The target is the uncharacterized 9.5 kDa protein in the HE65-PK2 intergenic region of Autographa californica nuclear polyhedrosis virus.

Target sequence: MSILKVVEACNLAHTFLKLGYLFRAKTCLDIALDNLELLRRKTNIKEVAVMLNKKTTECLQLKRKIDKKIAQRVLIKIYTIK

Starting minibinder sequence: DNEDKKISVSNSLWALFVLLVIVKKSNLSKKEKKREIKKIKKLIKIILKEYLGYSDDEVEKKLKKYFD

Backbone model:
């Protein structure tokens, strides 16, 4: 596990979100969040923990946005059923 | 593509600043810390100036935040 895994997962999440692959984007964010938690467990440096928590909040906010988009797609599908 | 590049650069800067703090707070020797910090600082400067268009003054202001 590494800081690079967080970077790659976050970059992929944004790419999949741009392309409309909502579930793949969500999966990438889960990977980033898992690696952020592992890094938090390893560090005893307060400043690093703050930086990790800030990135975690960023990923969680994006994940919530994706969940809203998924829910919106479900509602549109329901409304188009006769 | 331009938005994807900005996001990738931002995530790379985040990682470099995290590594910088880890090195500063590590139990490495003073000589080893100085060497590694110099490498990381150089990469941050390149990204800020060449990819984000910061002036030299803006780069120094950003770096002072993390080196003080």

Nothing here is measured in a lab: the structures are computed, and each effect is judged from the predicted interface.

## Design 1: W14F and K64S

The binder mutations W14F and K64S are predicted to destabilize the complex, with some doubt. W14, in the binder's first helix, lies against target V6, V7, L36, L52 and K55 and hydrogen-bonds to the M51 backbone. Phenylalanine is smaller, cannot donate that bond, and meets target I3, M51 and K55 instead. Position 64, in the third helix, has no lasting contact either way, so W14F is the likelier cause. The starting design remains the incumbent, the best so far.

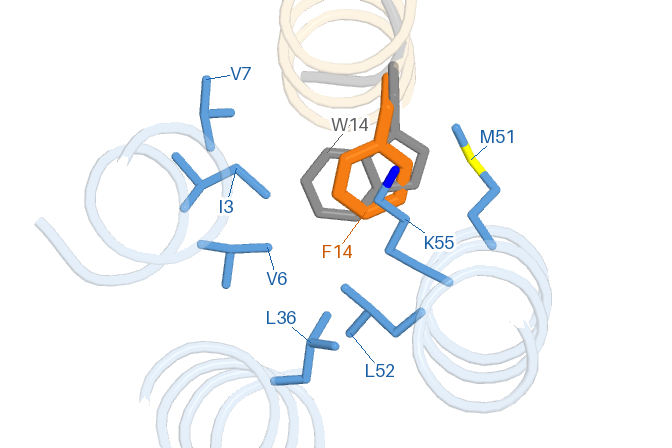
W14F among target I3, V6, V7, L36, M51, L52 and K55, with the old side chain gray, the new one orange and target residues blue. Dashes in these pictures mark polar contacts in a single prediction; a bond that most other predictions lack is treated as absent in the text.

## Design 2: W14V and A15V

With W14V and A15V, the design is expected to be a far weaker binder. It has no reliable placement on the target, so its contacts cannot be interpreted. Valine probably fills too little of tryptophan's space, though added bulk at binder A15, which grazes target I3 and V7, may also matter. Both mutations are dropped.

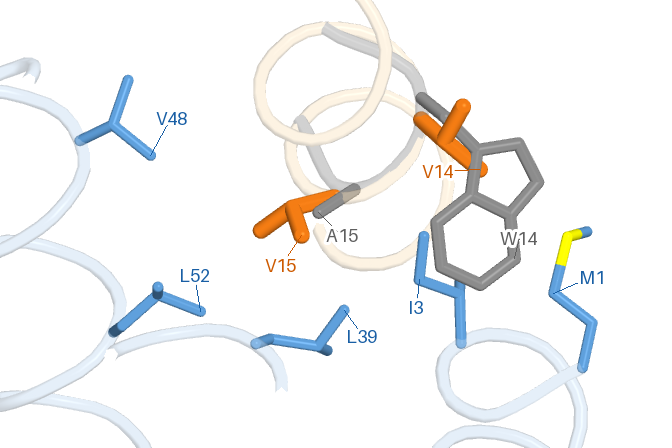
W14V and A15V near target M1, I3, L39, V48 and L52, with the old binder laid onto the new pose.

## Design 3: N11K and W14I

Combining N11K with W14I is predicted to destabilize the complex greatly. In the incumbent, binder N11 rests on target V7 and hydrogen-bonds to target N11 and K55. The mutant's position is again uncertain. Lysine might repel target K55, and isoleucine lacks tryptophan's broad ring, but the effects cannot be separated. The incumbent stays.

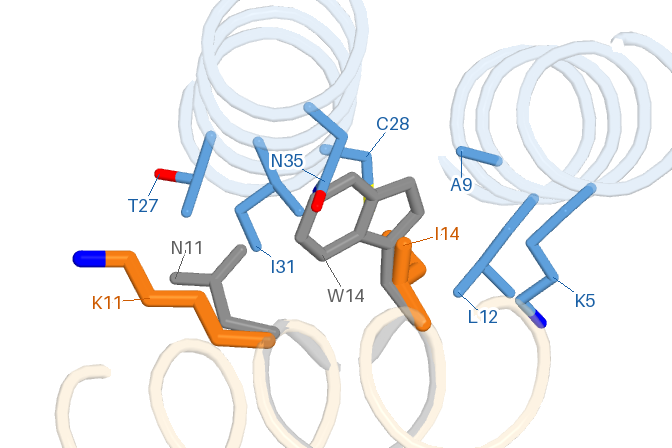
N11K and W14I near target K5, A9, L12, T27, C28, I31 and N35, with the old binder overlaid on the new pose.

## Design 4: D4S and S8M

D4S and S8M, both in the first helix, are predicted to stabilize the complex slightly. Serine gives up D4's salt bridge to target K18, while methionine packs against target N11, which S8 only brushes. The longer side chain may cover enough surface to offset the lost charge pair, although neither mutation is tested alone. This design becomes the incumbent.

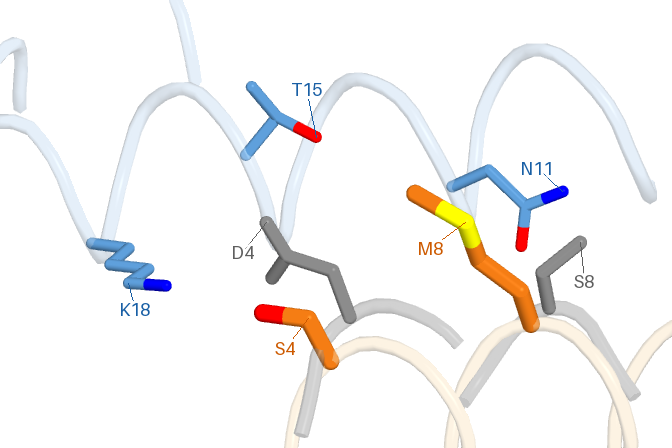
D4S and S8M beside target N11, T15 and K18.

## Design 5: F67T

F67T is expected to give a stronger binder. Neither residue at this third-helix position keeps contact with the target, so the contacts do not explain the gain. Replacing a large hydrophobic ring with a small polar group might alter how the binder's own helices settle. F67T is carried forward.

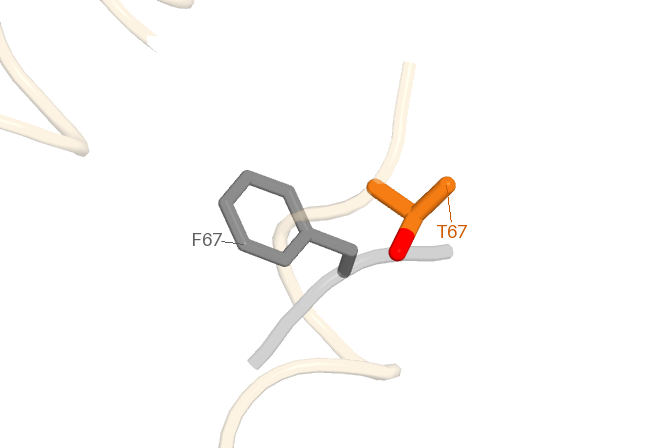
F67T, with the old binder laid onto the new pose and no target residue near enough to draw.

## Design 6: W14F

On its own, W14F leaves the predicted stability about unchanged. Phenylalanine touches target I3 and K55, giving up V6, V7, L36, L52 and the bond to the M51 backbone. Elsewhere, binder L19 leaves target I3, but binder V21 reaches target M51 and binder K25 forms a salt bridge with target E47, which may compensate. The incumbent keeps W14.

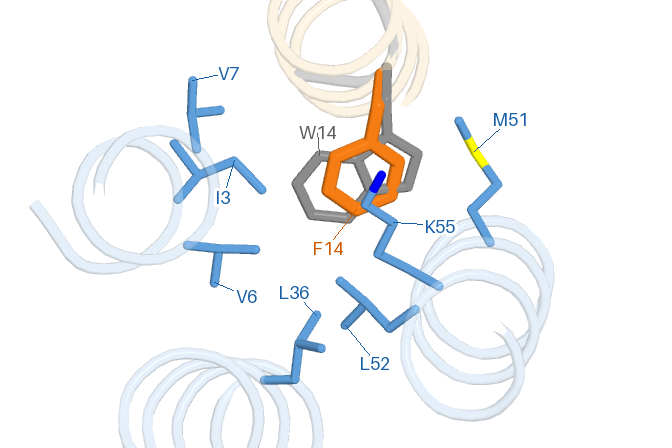
W14F surrounded by target I3, V6, V7, L36, M51, L52 and K55.

## Design 7: M8Y and N11H

The design carrying M8Y and N11H is expected to bind about as strongly as the incumbent. Tyrosine keeps the contact with target N11, adds target H14 and hydrogen-bonds to T15. Histidine retains the bond to target K55 but trades the one to target N11 for packing on C10. The new contacts bring no net gain, and neither mutation is kept.

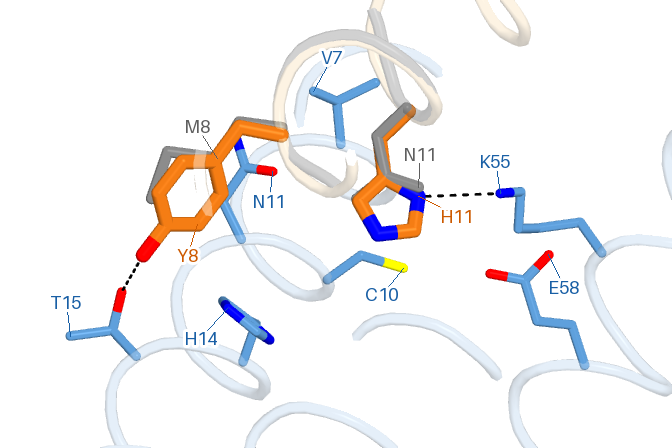
M8Y and N11H facing target V7, C10, N11, H14, T15, K55 and E58.

## Design 8: M8S and W14I

Together, M8S and W14I are predicted to destabilize the complex severely. No trustworthy bound arrangement emerges. The starting design docks with serine at position 8, so suspicion falls on W14I, particularly as designs 2 and 3 also lose their placement without an aromatic ring there. The incumbent stands.

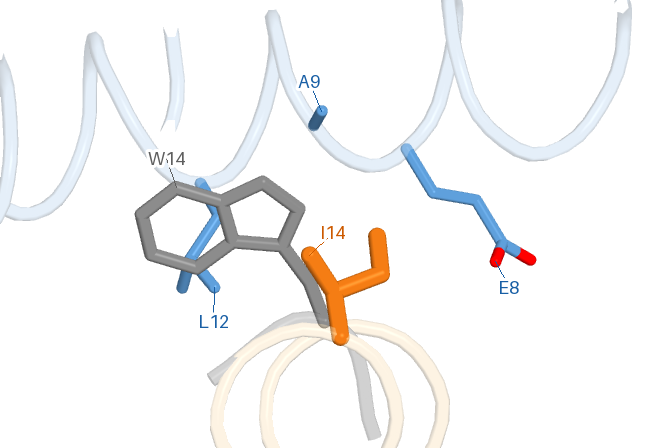
W14I near target E8, A9 and L12, with the old binder superimposed on the new pose.

## Design 9: S4Q and N11H

S4Q with N11H makes little difference to predicted stability. In the incumbent's model, binder S4 hydrogen-bonds to target H14 and K18, whereas glutamine simply leans on H14. Binder H11 loses the bond to target N11, but packs on target C10 and H14 and bonds to H14 and K55. This looks like an even exchange of polar contacts, and it is not adopted.

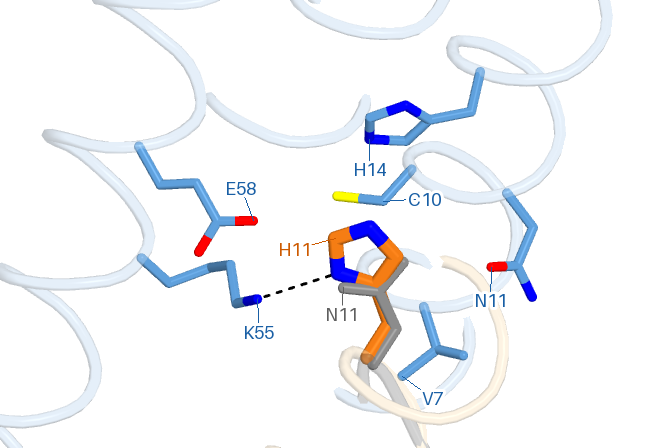
N11H beside target V7, C10, N11, H14, K55 and E58.

## Design 10: I22K

I22K is expected to make a weaker binder. Binder I22, in the first helix, skims target I3, I45 and V48, while lysine stays marginally in touch with only I45 and V48. These neighbours are hydrophobic, so the likely cost is a charge placed where nothing nearby balances it. I22 stays.

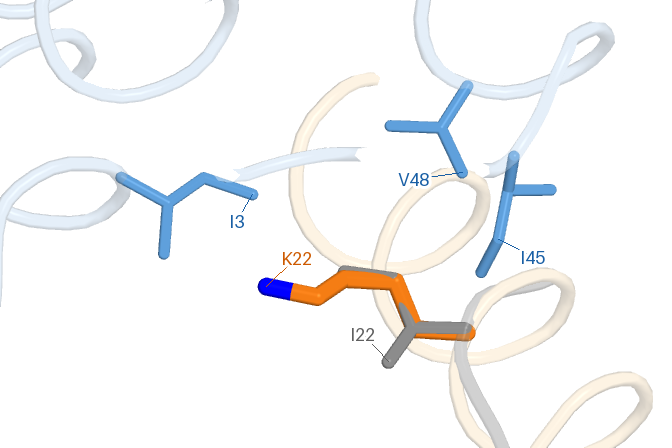
I22K next to target I3, I45 and V48.

## Design 11: I22V

With I22V, the complex is predicted to be about as stable as before. Like lysine, valine skims target I45 and V48 and no longer reaches I3. The comparison suggests that nonpolar character matters more here than the light touch on I3. The incumbent is unchanged.

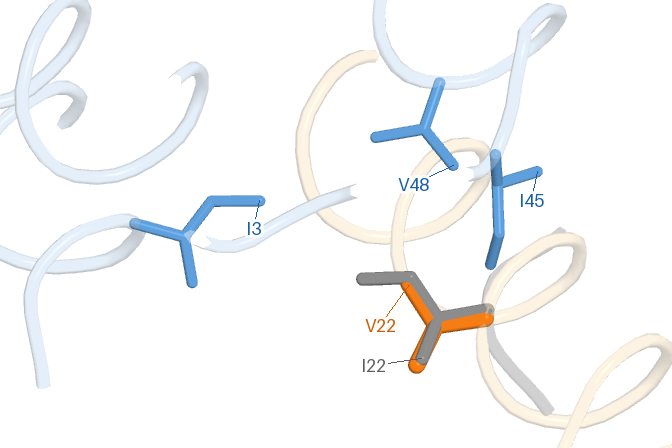
I22V next to target I3, I45 and V48.

## Design 12: N11L and Y66K

N11L and Y66K yield a binder expected to be neither stronger nor weaker. Leucine replaces the hydrogen bonds to target N11 and K55 with packing on target V7, C10 and N11. In the third helix, lysine loses Y66's faint contact with target E47. Binder S4 and W14 also lose their hydrogen bonds, while binder M8 gains target V7 and binder K25 pairs with target E47. These gains may balance the lost bonds. Neither mutation is retained.

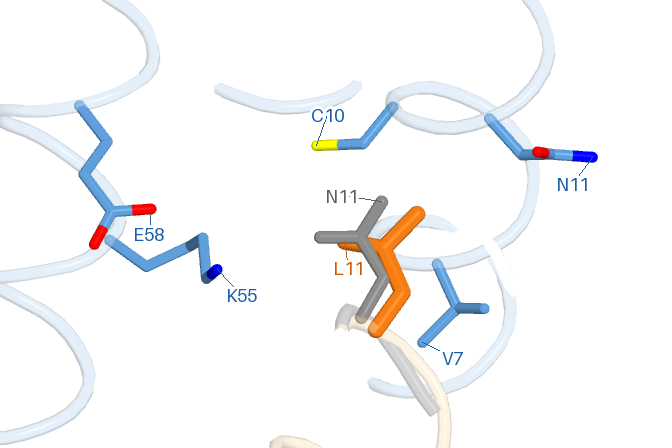
N11L among target V7, C10, N11, K55 and E58.

## Design 13: K5L and V18I

No appreciable change in stability is predicted for K5L with V18I, both in the first helix. Position 5 has no persistent target contact before or after. Isoleucine at 18 sits on target M51 just as valine does, so its extra carbon appears tolerated but finds no new partner. The incumbent remains.

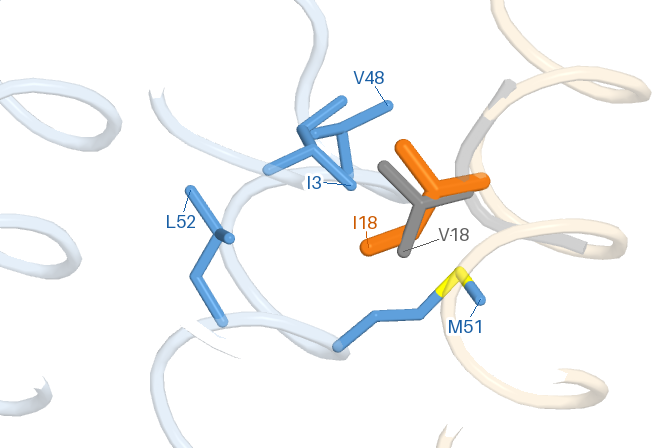
V18I beside target I3, V48, M51 and L52.

## Design 14: L43K and Y66L

The pair L43K and Y66L is predicted to stabilize the complex. Position 43, in the second helix, does not engage the target in either form, and leucine at 66 drops tyrosine's slight contact with target E47. The contacts therefore offer no clear explanation. An effect on the binder's own fold is possible, but neither mutation can be credited alone. Both join the incumbent.

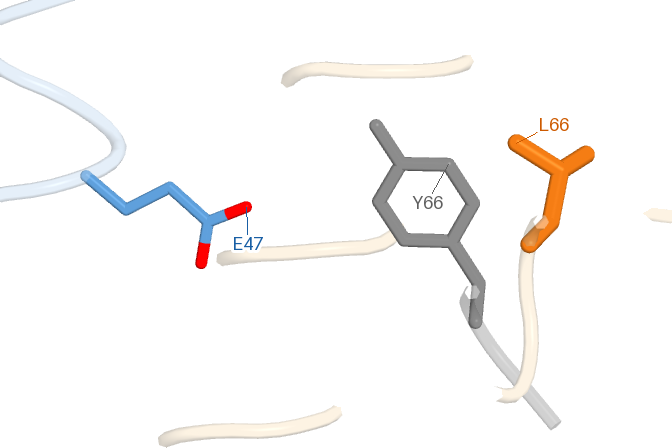
Y66L near target E47.

## Design 15: S12A and W14F

A weaker binder is expected from S12A with W14F. Position 12, in the first helix, only grazes target V7 as either residue. Phenylalanine meets target I3, M51 and K55, again losing tryptophan's backbone bond and its reach to V6, V7, L36 and L52. That loss is a plausible cause, though design 6 suggests its cost depends on the surrounding sequence. Both mutations are discarded.

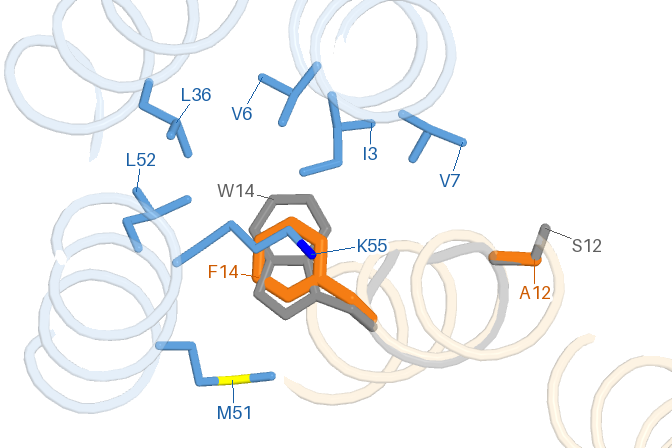
S12A and W14F with target I3, V6, V7, L36, M51, L52 and K55.

## Design 16: S12A

S12A alone is predicted to leave stability essentially as it is. Alanine grazes target V7 as serine does, and new packing of binder D1 on target K18 and binder L19 on target M1 brings no clear benefit. This points to W14F, alone or in combination with S12A, as the liability in design 15. S12A is not kept.

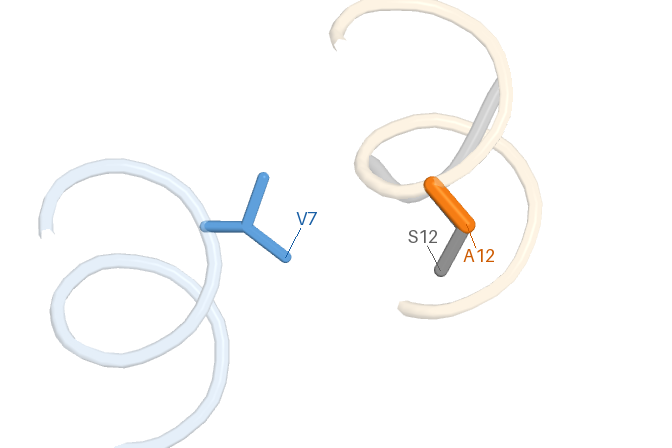
S12A beside target V7.

## What the predictions favor

The best overall is design 14, which carries D4S, S8M, L43K, Y66L and F67T. It is expected to be a far stronger binder than the starting design, and its interface is modelled with moderate confidence.

Final sequence: DNESKKIMVSNSLWALFVLLVIVKKSNLSKKEKKREIKKIKKKIKIILKEYLGYSDDEVEKKLKKLTD

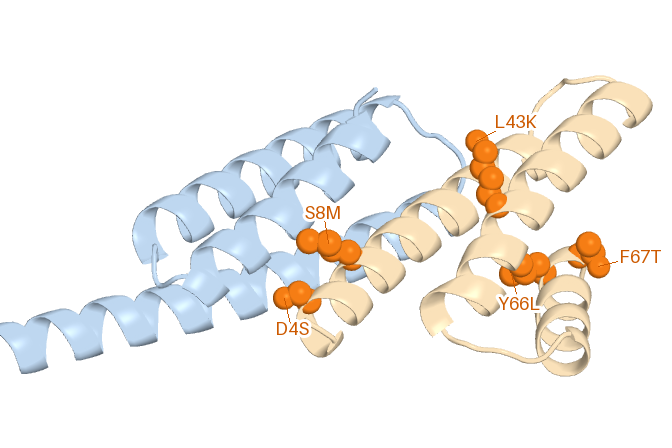
The whole final complex, with the target pale blue, the binder pale orange and side chains that differ from the start as orange spheres.

The predictions favor a binder whose first helix carries the interface, anchored by tryptophan at 14. Its ring spans target V6, V7, L36, L52 and K55 while donating a hydrogen bond to the M51 backbone. Phenylalanine at best matches it. Nonpolar side chains extend this patch: binder V18 lies on target M51, L19 on target I3, and V21 on target E47 and V48, with binder K25 resting on target I45. Either valine or isoleucine appears acceptable at 18 and 22.

The other end of the interface is more permissive. Binder D1 pairs with target K18, binder I7 packs on target H14, and binder M8 covers target N11. In paired mutations, position 8 accepts tyrosine, and position 11 accepts histidine or leucine in place of asparagine. Changes away from the interface also deserve attention, since F67T and the L43K and Y66L pair improve predicted binding without forming steady target contacts.

The predictions argue against lysine at 22, beside the target's hydrophobic surface, and above all against valine or isoleucine at 14: every design carrying either there, always alongside a second mutation, is expected to bind far more weakly.